User: The target is a phage gp6-like head-tail connector protein: MFLLDEKLLEDFKSRMRIFHAADDDNLKNILESSKVAVKRWCGTDNVSNPEIRELVIERSRYVYNDSLEFFNENFQSELMAVSLSHYDEGDD
The starting design is an 87-residue minibinder: SKEEKKFRRLFNRLIAFANAMIEDFAYYEKKAGKPAHIEEKKKRAEKHAYLRLEREKFRALAKKAYADGDRKALDEVIEAMEKFASQ

A model of the two together, with the target as the first chain:
Amino acid sequence: MFLLDEKLLEDFKSRMRIFHAADDDNLKNILESSKVAVKRWCGTDNVSNPEIRELVIERSRYVYNDSLEFFNENFQSELMAVSLSHYDEGDD
Amino acid sequence: SKEEKKFRRLFNRLIAFANAMIEDFAYYEKKAGKPAHIEEKKKRAEKHAYLRLEREKFRALAKKAYADGDRKALDEVIEAMEKFASQ
């Protein structure tokens, strides 16, 4: 059974259709940067939450494809919805 | 009270979200690209400036609603932000 972070990496690689391990350190760094960003926007980086997990993976895909400058504008509605759904559960 | 705590948490979450989006759009507004695409970069910078400025307006309205203790006004700001985000 994979640890949650290892499963996150495997899910990200599957989304990207990457089937080798040669770039894993880079992909892990991208995922960690995305967890930091999603925590800034939504108040939590808990990837056991499917909505948070999807945002982390999607931001990471934008980073990998050198498209990060489009992420915020393309995901404004989703980011806001997820952020506000956690206002009573976040750290403040 | 629980209701006062929820009002404060909603405001704090909304402000944190707005601050993060404003900072990100400001970053991309200023980000230099390759010279070969100068006109496209100007259009993108203008788009990011527009997004930043609108969210700054929403942030100010949210701060006023919170200072007034006006949950209905804060909910109205949130609704306007949601409509803006979905265009």
Where do they meet?

Advisor: Binder helix 1 lies along a mostly helical site, covering the target's hydrophobic W41, L79, M80, L84 and Y87 and polar R40 and N72. Helix 2 reaches target E69, E73 and Q76, and helix 3 rests by Q76, S77 and M80. All structures and outcomes here are computed predictions, with no binding measured.

User: What does A18L/A85V do in the first trial?

Advisor: It underperforms the start badly in silico, with no reliable placement on the target. Binder A18 in helix 1 has no lasting target contact, while A85 in helix 3 sits against target Q76 and S77. Either larger side chain may cause crowding, but their effects cannot be separated.

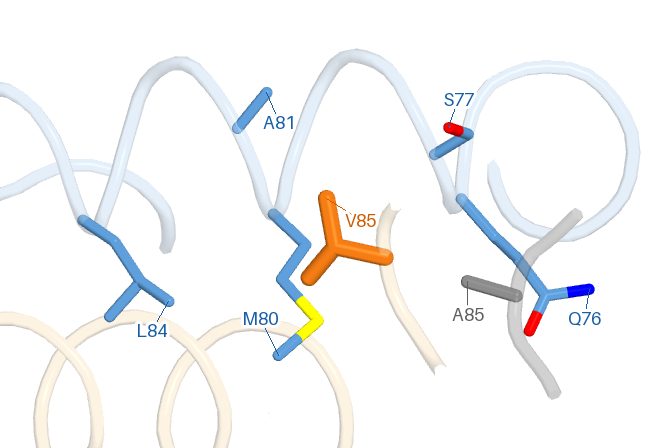
A85V laid onto the earlier pose near target Q76 and S77, with the old side chain gray, the new one orange and target residues blue. Only one of the repeated predictions is pictured each time, with dashes for its possible hydrogen bonds; only those that persist from model to model count as bonds in the text.

User: And R13K/F25Y/M81L?

Advisor: Predicted affinity is far lower, and the binding arrangement becomes uncertain. Binder R13 hydrogen-bonds to target S83 and the W41 backbone while lying against C42, L84 and Y87. Binder F25 covers target N72, E73 and Q76, and binder M81 meets target M80. Lysine may not reproduce arginine's bonding, though any of these mutations could be responsible.

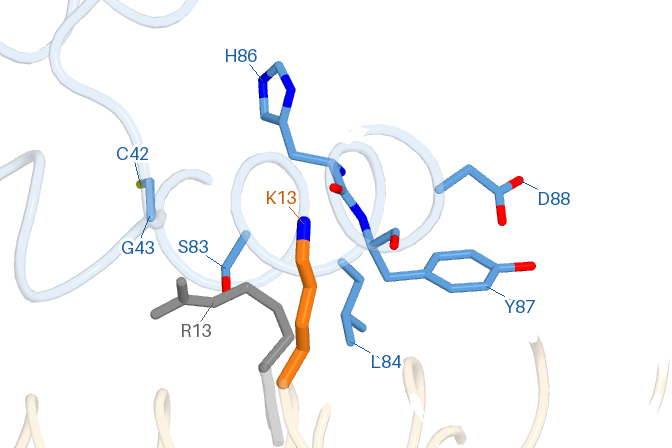
R13K near target C42, S83, L84 and Y87.

User: What about K41M?

Advisor: It comes out far behind in the prediction, without a dependable complex. Binder K41 in helix 2 has no persistent target partner, so the contacts do not explain the cost of removing its charge.

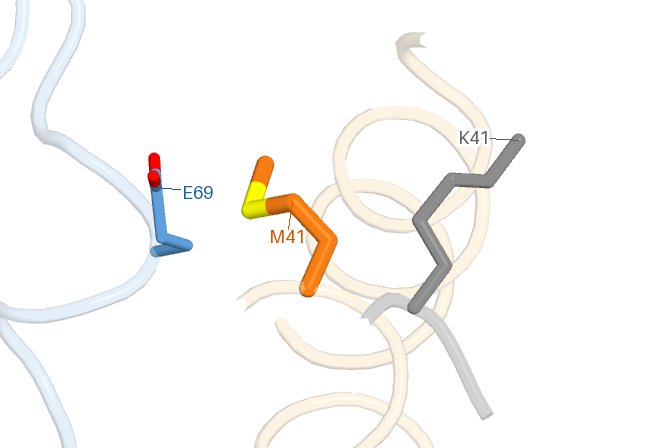
K41M with target E69.

User: How does R13W/Y28I fare?

Advisor: It strongly underperforms in silico and cannot be placed convincingly. Tryptophan replaces binder R13's flexible, charged side chain with a rigid ring system, while isoleucine removes the binder ring that rests on target L68 and E69. Either could spoil the fit.

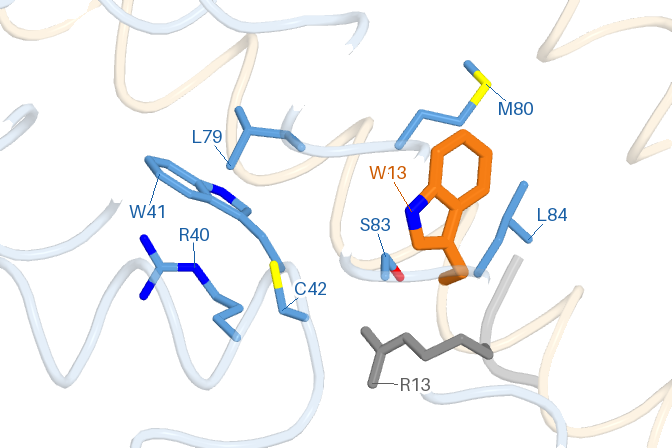
R13W near target W41, C42, S83 and L84.

User: And L10V?

Advisor: Predicted affinity is essentially unchanged, so the start remains the current lead. Both side chains reach target Y87 from helix 1, suggesting that a smaller hydrophobic group suffices. Binder K6 shifts from target D88 to Y87.

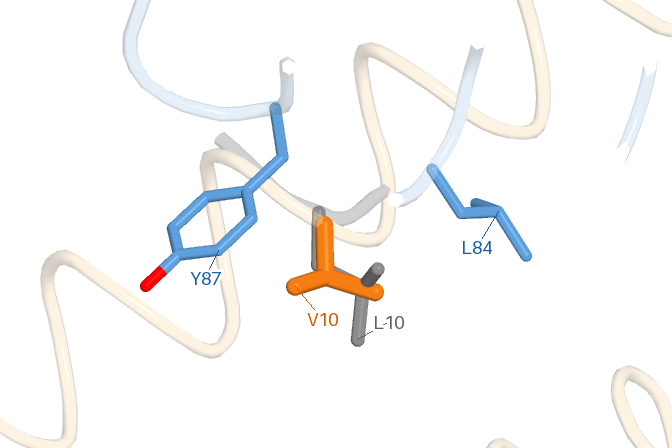
L10V beside target L84 and Y87.

User: What happens with F17Q/R44H?

Advisor: The pair falls far behind in the prediction, leaving no trustworthy pose. Binder F17 lies on target L79, M80 and S83, a largely nonpolar patch that probably suits glutamine poorly. Binder R44 touches target F70 and forms a salt bridge with E69, which a shorter, mostly neutral histidine may not sustain. Neither effect is isolated.

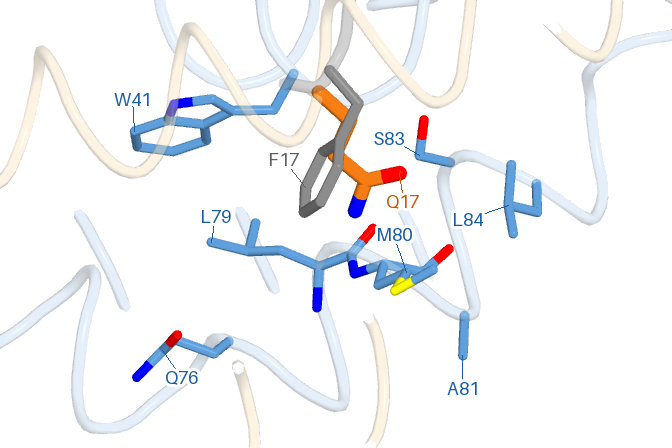
F17Q laid onto the earlier pose near target L79, M80 and S83.

User: What about R55Y?

Advisor: It outperforms the start by a wide margin in silico and becomes the current lead. Arginine at this helix 2 position hydrogen-bonds to target Q76. Tyrosine keeps that bond and also lies against the glutamine, so its ring plausibly adds a snug surface without sacrificing polar recognition. Binder L51 now meets target E73, while binder F25 leaves target Q76.

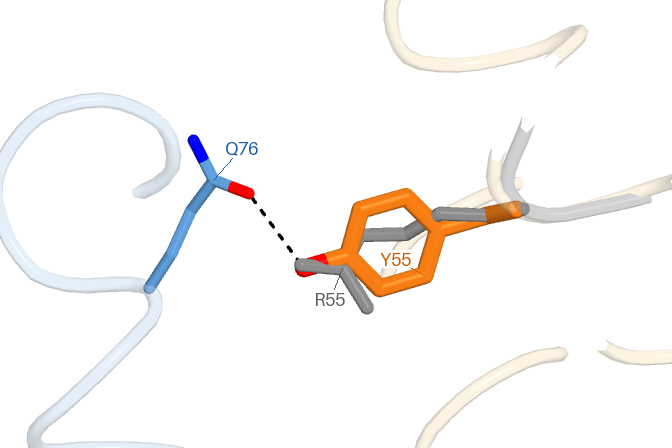
R55Y beside target Q76.

User: And R13Y/L14S/F84Y?

Advisor: Predicted affinity is far below the current lead's, with no clear docking arrangement. The variant replaces binder R13, with its hydrogen bonds, and makes two lightly engaged positions more polar: binder L14 by target M80 and L84, and binder F84 by target Q76. Losing arginine is a plausible but unproven cause.

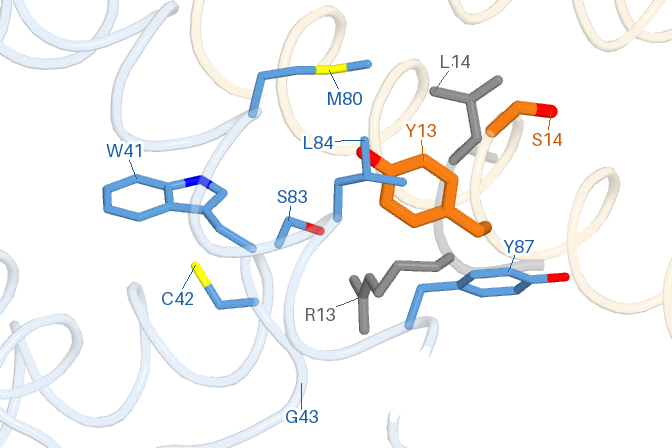
R13Y and L14S near target W41, M80, S83, L84 and Y87.

User: How does K5Y/Y55H do?

Advisor: It underperforms in silico. Binder K5 in helix 1 forms a salt bridge with target D92, whereas tyrosine only grazes D88. Binder H55 keeps the hydrogen bond to target Q76 but loses tyrosine's packing, and binder R9 loses its salt bridge to target D88. This fits a role for the larger ring at 55, though the lost charge pairs may matter too.

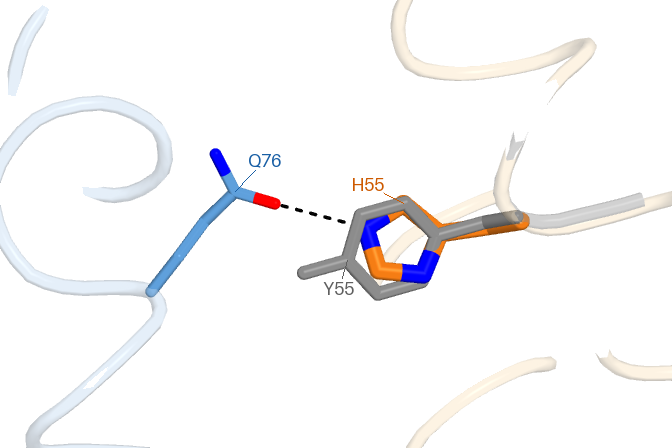
Y55H beside target Q76.

User: What about K47M/H48N?

Advisor: It comes out ahead in the prediction, and both mutations join R55Y in the current lead. In helix 2, K47's salt bridge and packing with target E73 give way to a faint methionine contact. Binder H48 hydrogen-bonds to the target E69 backbone, while asparagine has no regular partner. These losses do not explain the gain, and neither mutation can be credited alone.

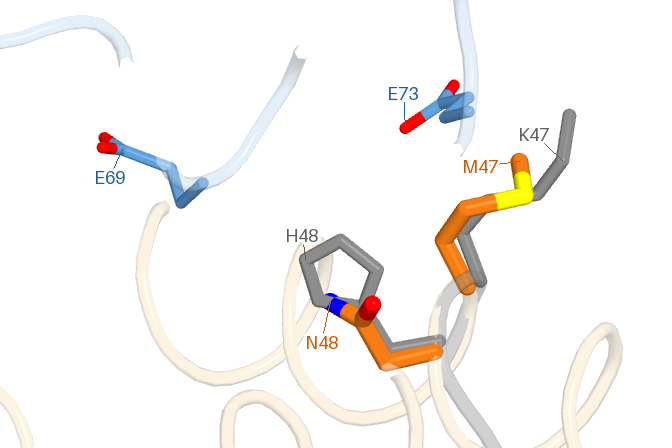
K47M and H48N near target E69 and E73.

User: And S86A?

Advisor: It finishes about level in the prediction and is not kept. Serine at the end of binder helix 3 only brushes target S77. Alanine makes a backbone hydrogen bond there, so the hydroxyl seems dispensable.

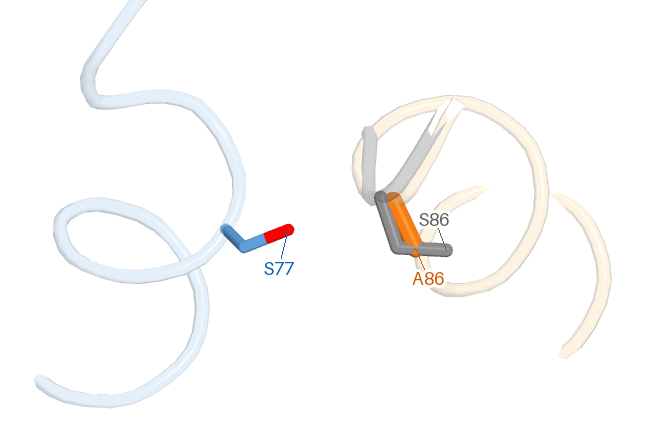
S86A beside target S77.

User: What does G33L/A80E do?

Advisor: Predicted affinity is much lower. Neither binder position, 33 in a loop or 80 in helix 3, steadily contacts the target before or after, though binder R9 loses touch with target G90. Leucine may strain the turn, or glutamate may disturb helix packing, but the contacts do not settle it.

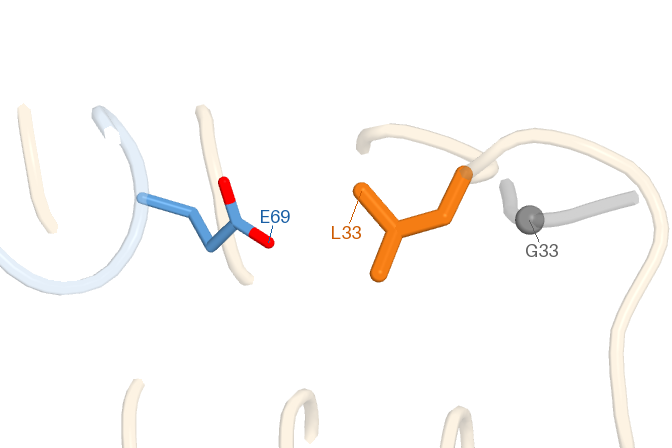
G33L with target E69.

User: And A18I/G33L/E40K?

Advisor: It underperforms heavily in silico. These binder positions, in helix 1, the loop and helix 2, lack stable target contacts in either form. Binder F17 and I78 gain contact with target W41 and L84 respectively, while binder R9 loses its salt bridge to target D92. The recurrence of G33L and of added bulk at 18 suggests a problem within the binder's fold, without isolating either.

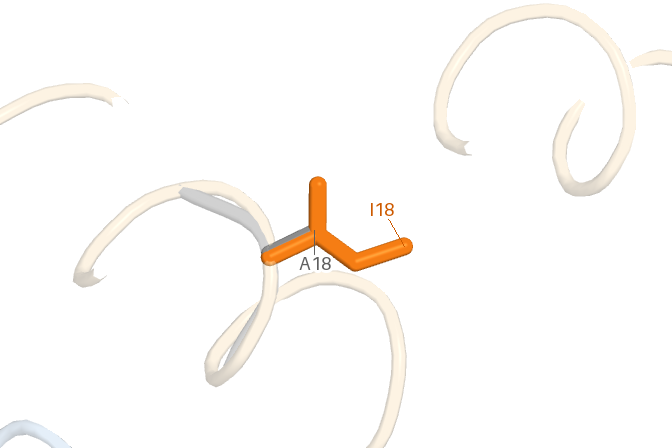
A18I, with no target residue close enough to be drawn.

User: How about R13S/A20I/S86T?

Advisor: It lands far behind in the prediction. Binder S13 retains only target Y87 from arginine's network, presumably being too short for the rest. Binder I20 still meets target R40 and W41 but lacks alanine's backbone hydrogen bond to R40. Binder T86, like serine, just skims target S77.

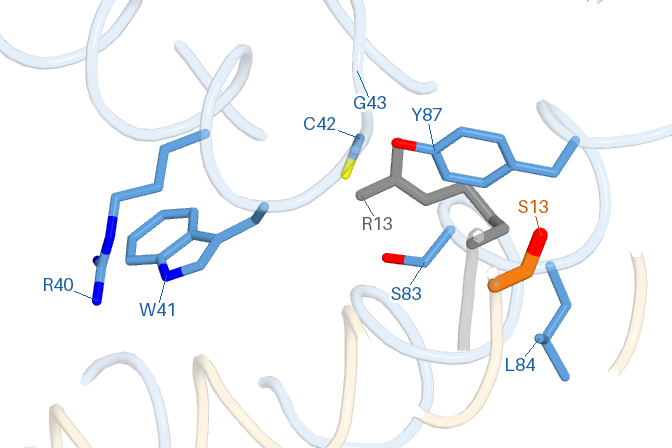
R13S near target W41, C42, S83, L84 and Y87.

User: And A20I alone?

Advisor: Predicted affinity is again far lower, so the previous result cannot simply be blamed on R13S. The backbone bond to target R40 disappears, and binder R13 loses its packing against target S83 and L84, although binder R44 gains a salt bridge to target E69. The branched side chain may wedge helix 1 away from the target.

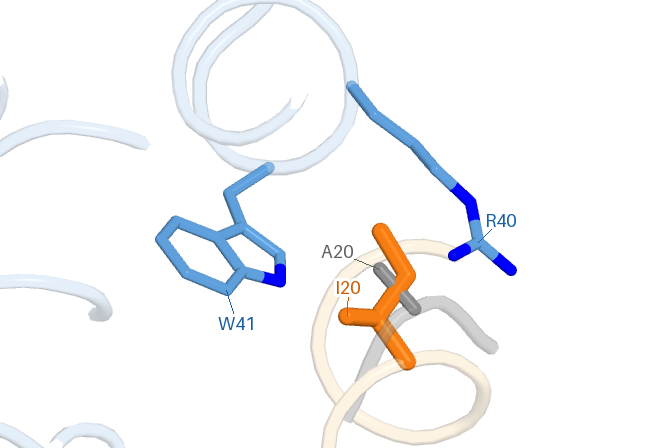
A20I beside target R40 and W41.

User: What happens with K31E/P35G/S86A?

Advisor: It outperforms the current lead in silico, and all three mutations are kept. Binder positions 31, ending helix 1, and 35, in the following loop, have no consistent target contact before or after, while 86 still only grazes target S77. However, target E69 gains packing from binder A32, a backbone hydrogen bond from G33 and a salt bridge from R44. Binder R9 lets go of target G90. Since S86A alone makes little difference, the other mutations may help the loop settle against the target.

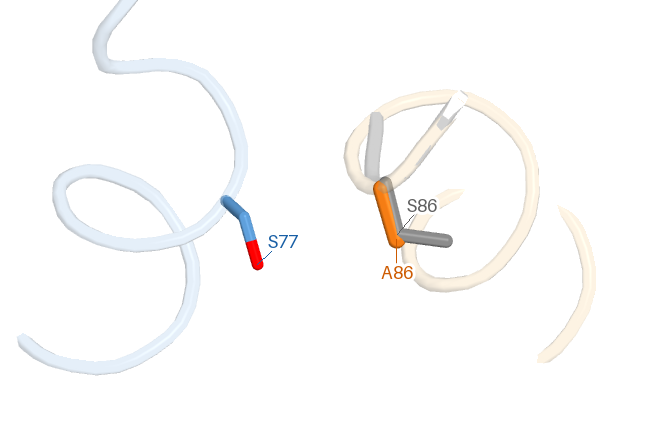
S86A near target S77.

User: And L14P?

Advisor: It comes out far behind in the prediction. Proline, like leucine, touches target L84, but it cannot donate a backbone hydrogen bond and probably distorts helix 1. Consistent with a shift, binder Y28 gains contacts with target N72, while binder A32, G33 and R44 lose theirs with target E69.

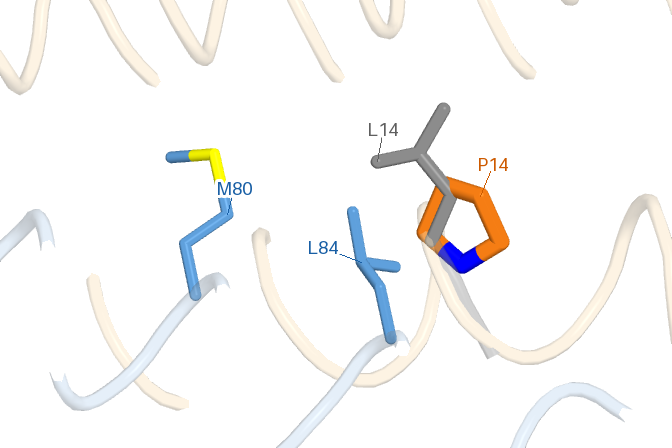
L14P near target M80 and L84.

User: Which design is best overall?

Advisor: The one carrying K31E/P35G/K47M/H48N/R55Y/S86A, which far outperforms the start in silico and has a confidently modelled interface: SKEEKKFRRLFNRLIAFANAMIEDFAYYEKEAGKGAHIEEKKKRAEMNAYLRLEYEKFRALAKKAYADGDRKALDEVIEAMEKFAAQ

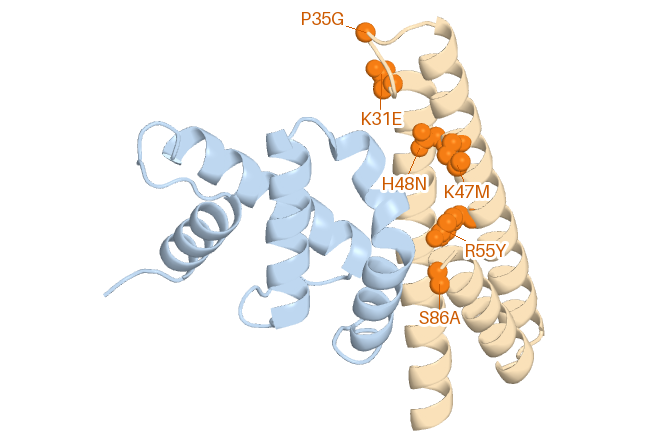
The final complex, with the target pale blue, the binder pale orange and side chains that differ from the start as orange spheres.

User: What does this target want from a binder?

Advisor: The predictions favor a long helix with hydrophobic side chains at 10, 14, 17 and 21 facing target L79, M80, L84 and Y87, with valine tolerated at 10. They favor a small alanine at 20 against target R40 and W41. Arginine at 13 links target W41 and S83, and every variant replacing it does much worse, though always alongside other mutations.

The clearest gain is tyrosine at 55, which both hydrogen-bonds to and rests against target Q76. The best model also pairs binder E23 and D24 with target R40, binder R44 with target E69 and E73, and binder R8 and R9 with target D92 and D88. Binder rings F25 and Y28 cover the target from L68 to E73, and binder M81, E82 and A85 meet target Q76, S77 and M80. These supporting positions are not tested singly, and M47/N48 and E31/G35/A86 are favored only as groups.

The predictions argue against isoleucine at binder position 20, proline at 14 and methionine at 41, and less directly against bulk at 18 or 33. Even positions without a target contact cannot be assumed free to change.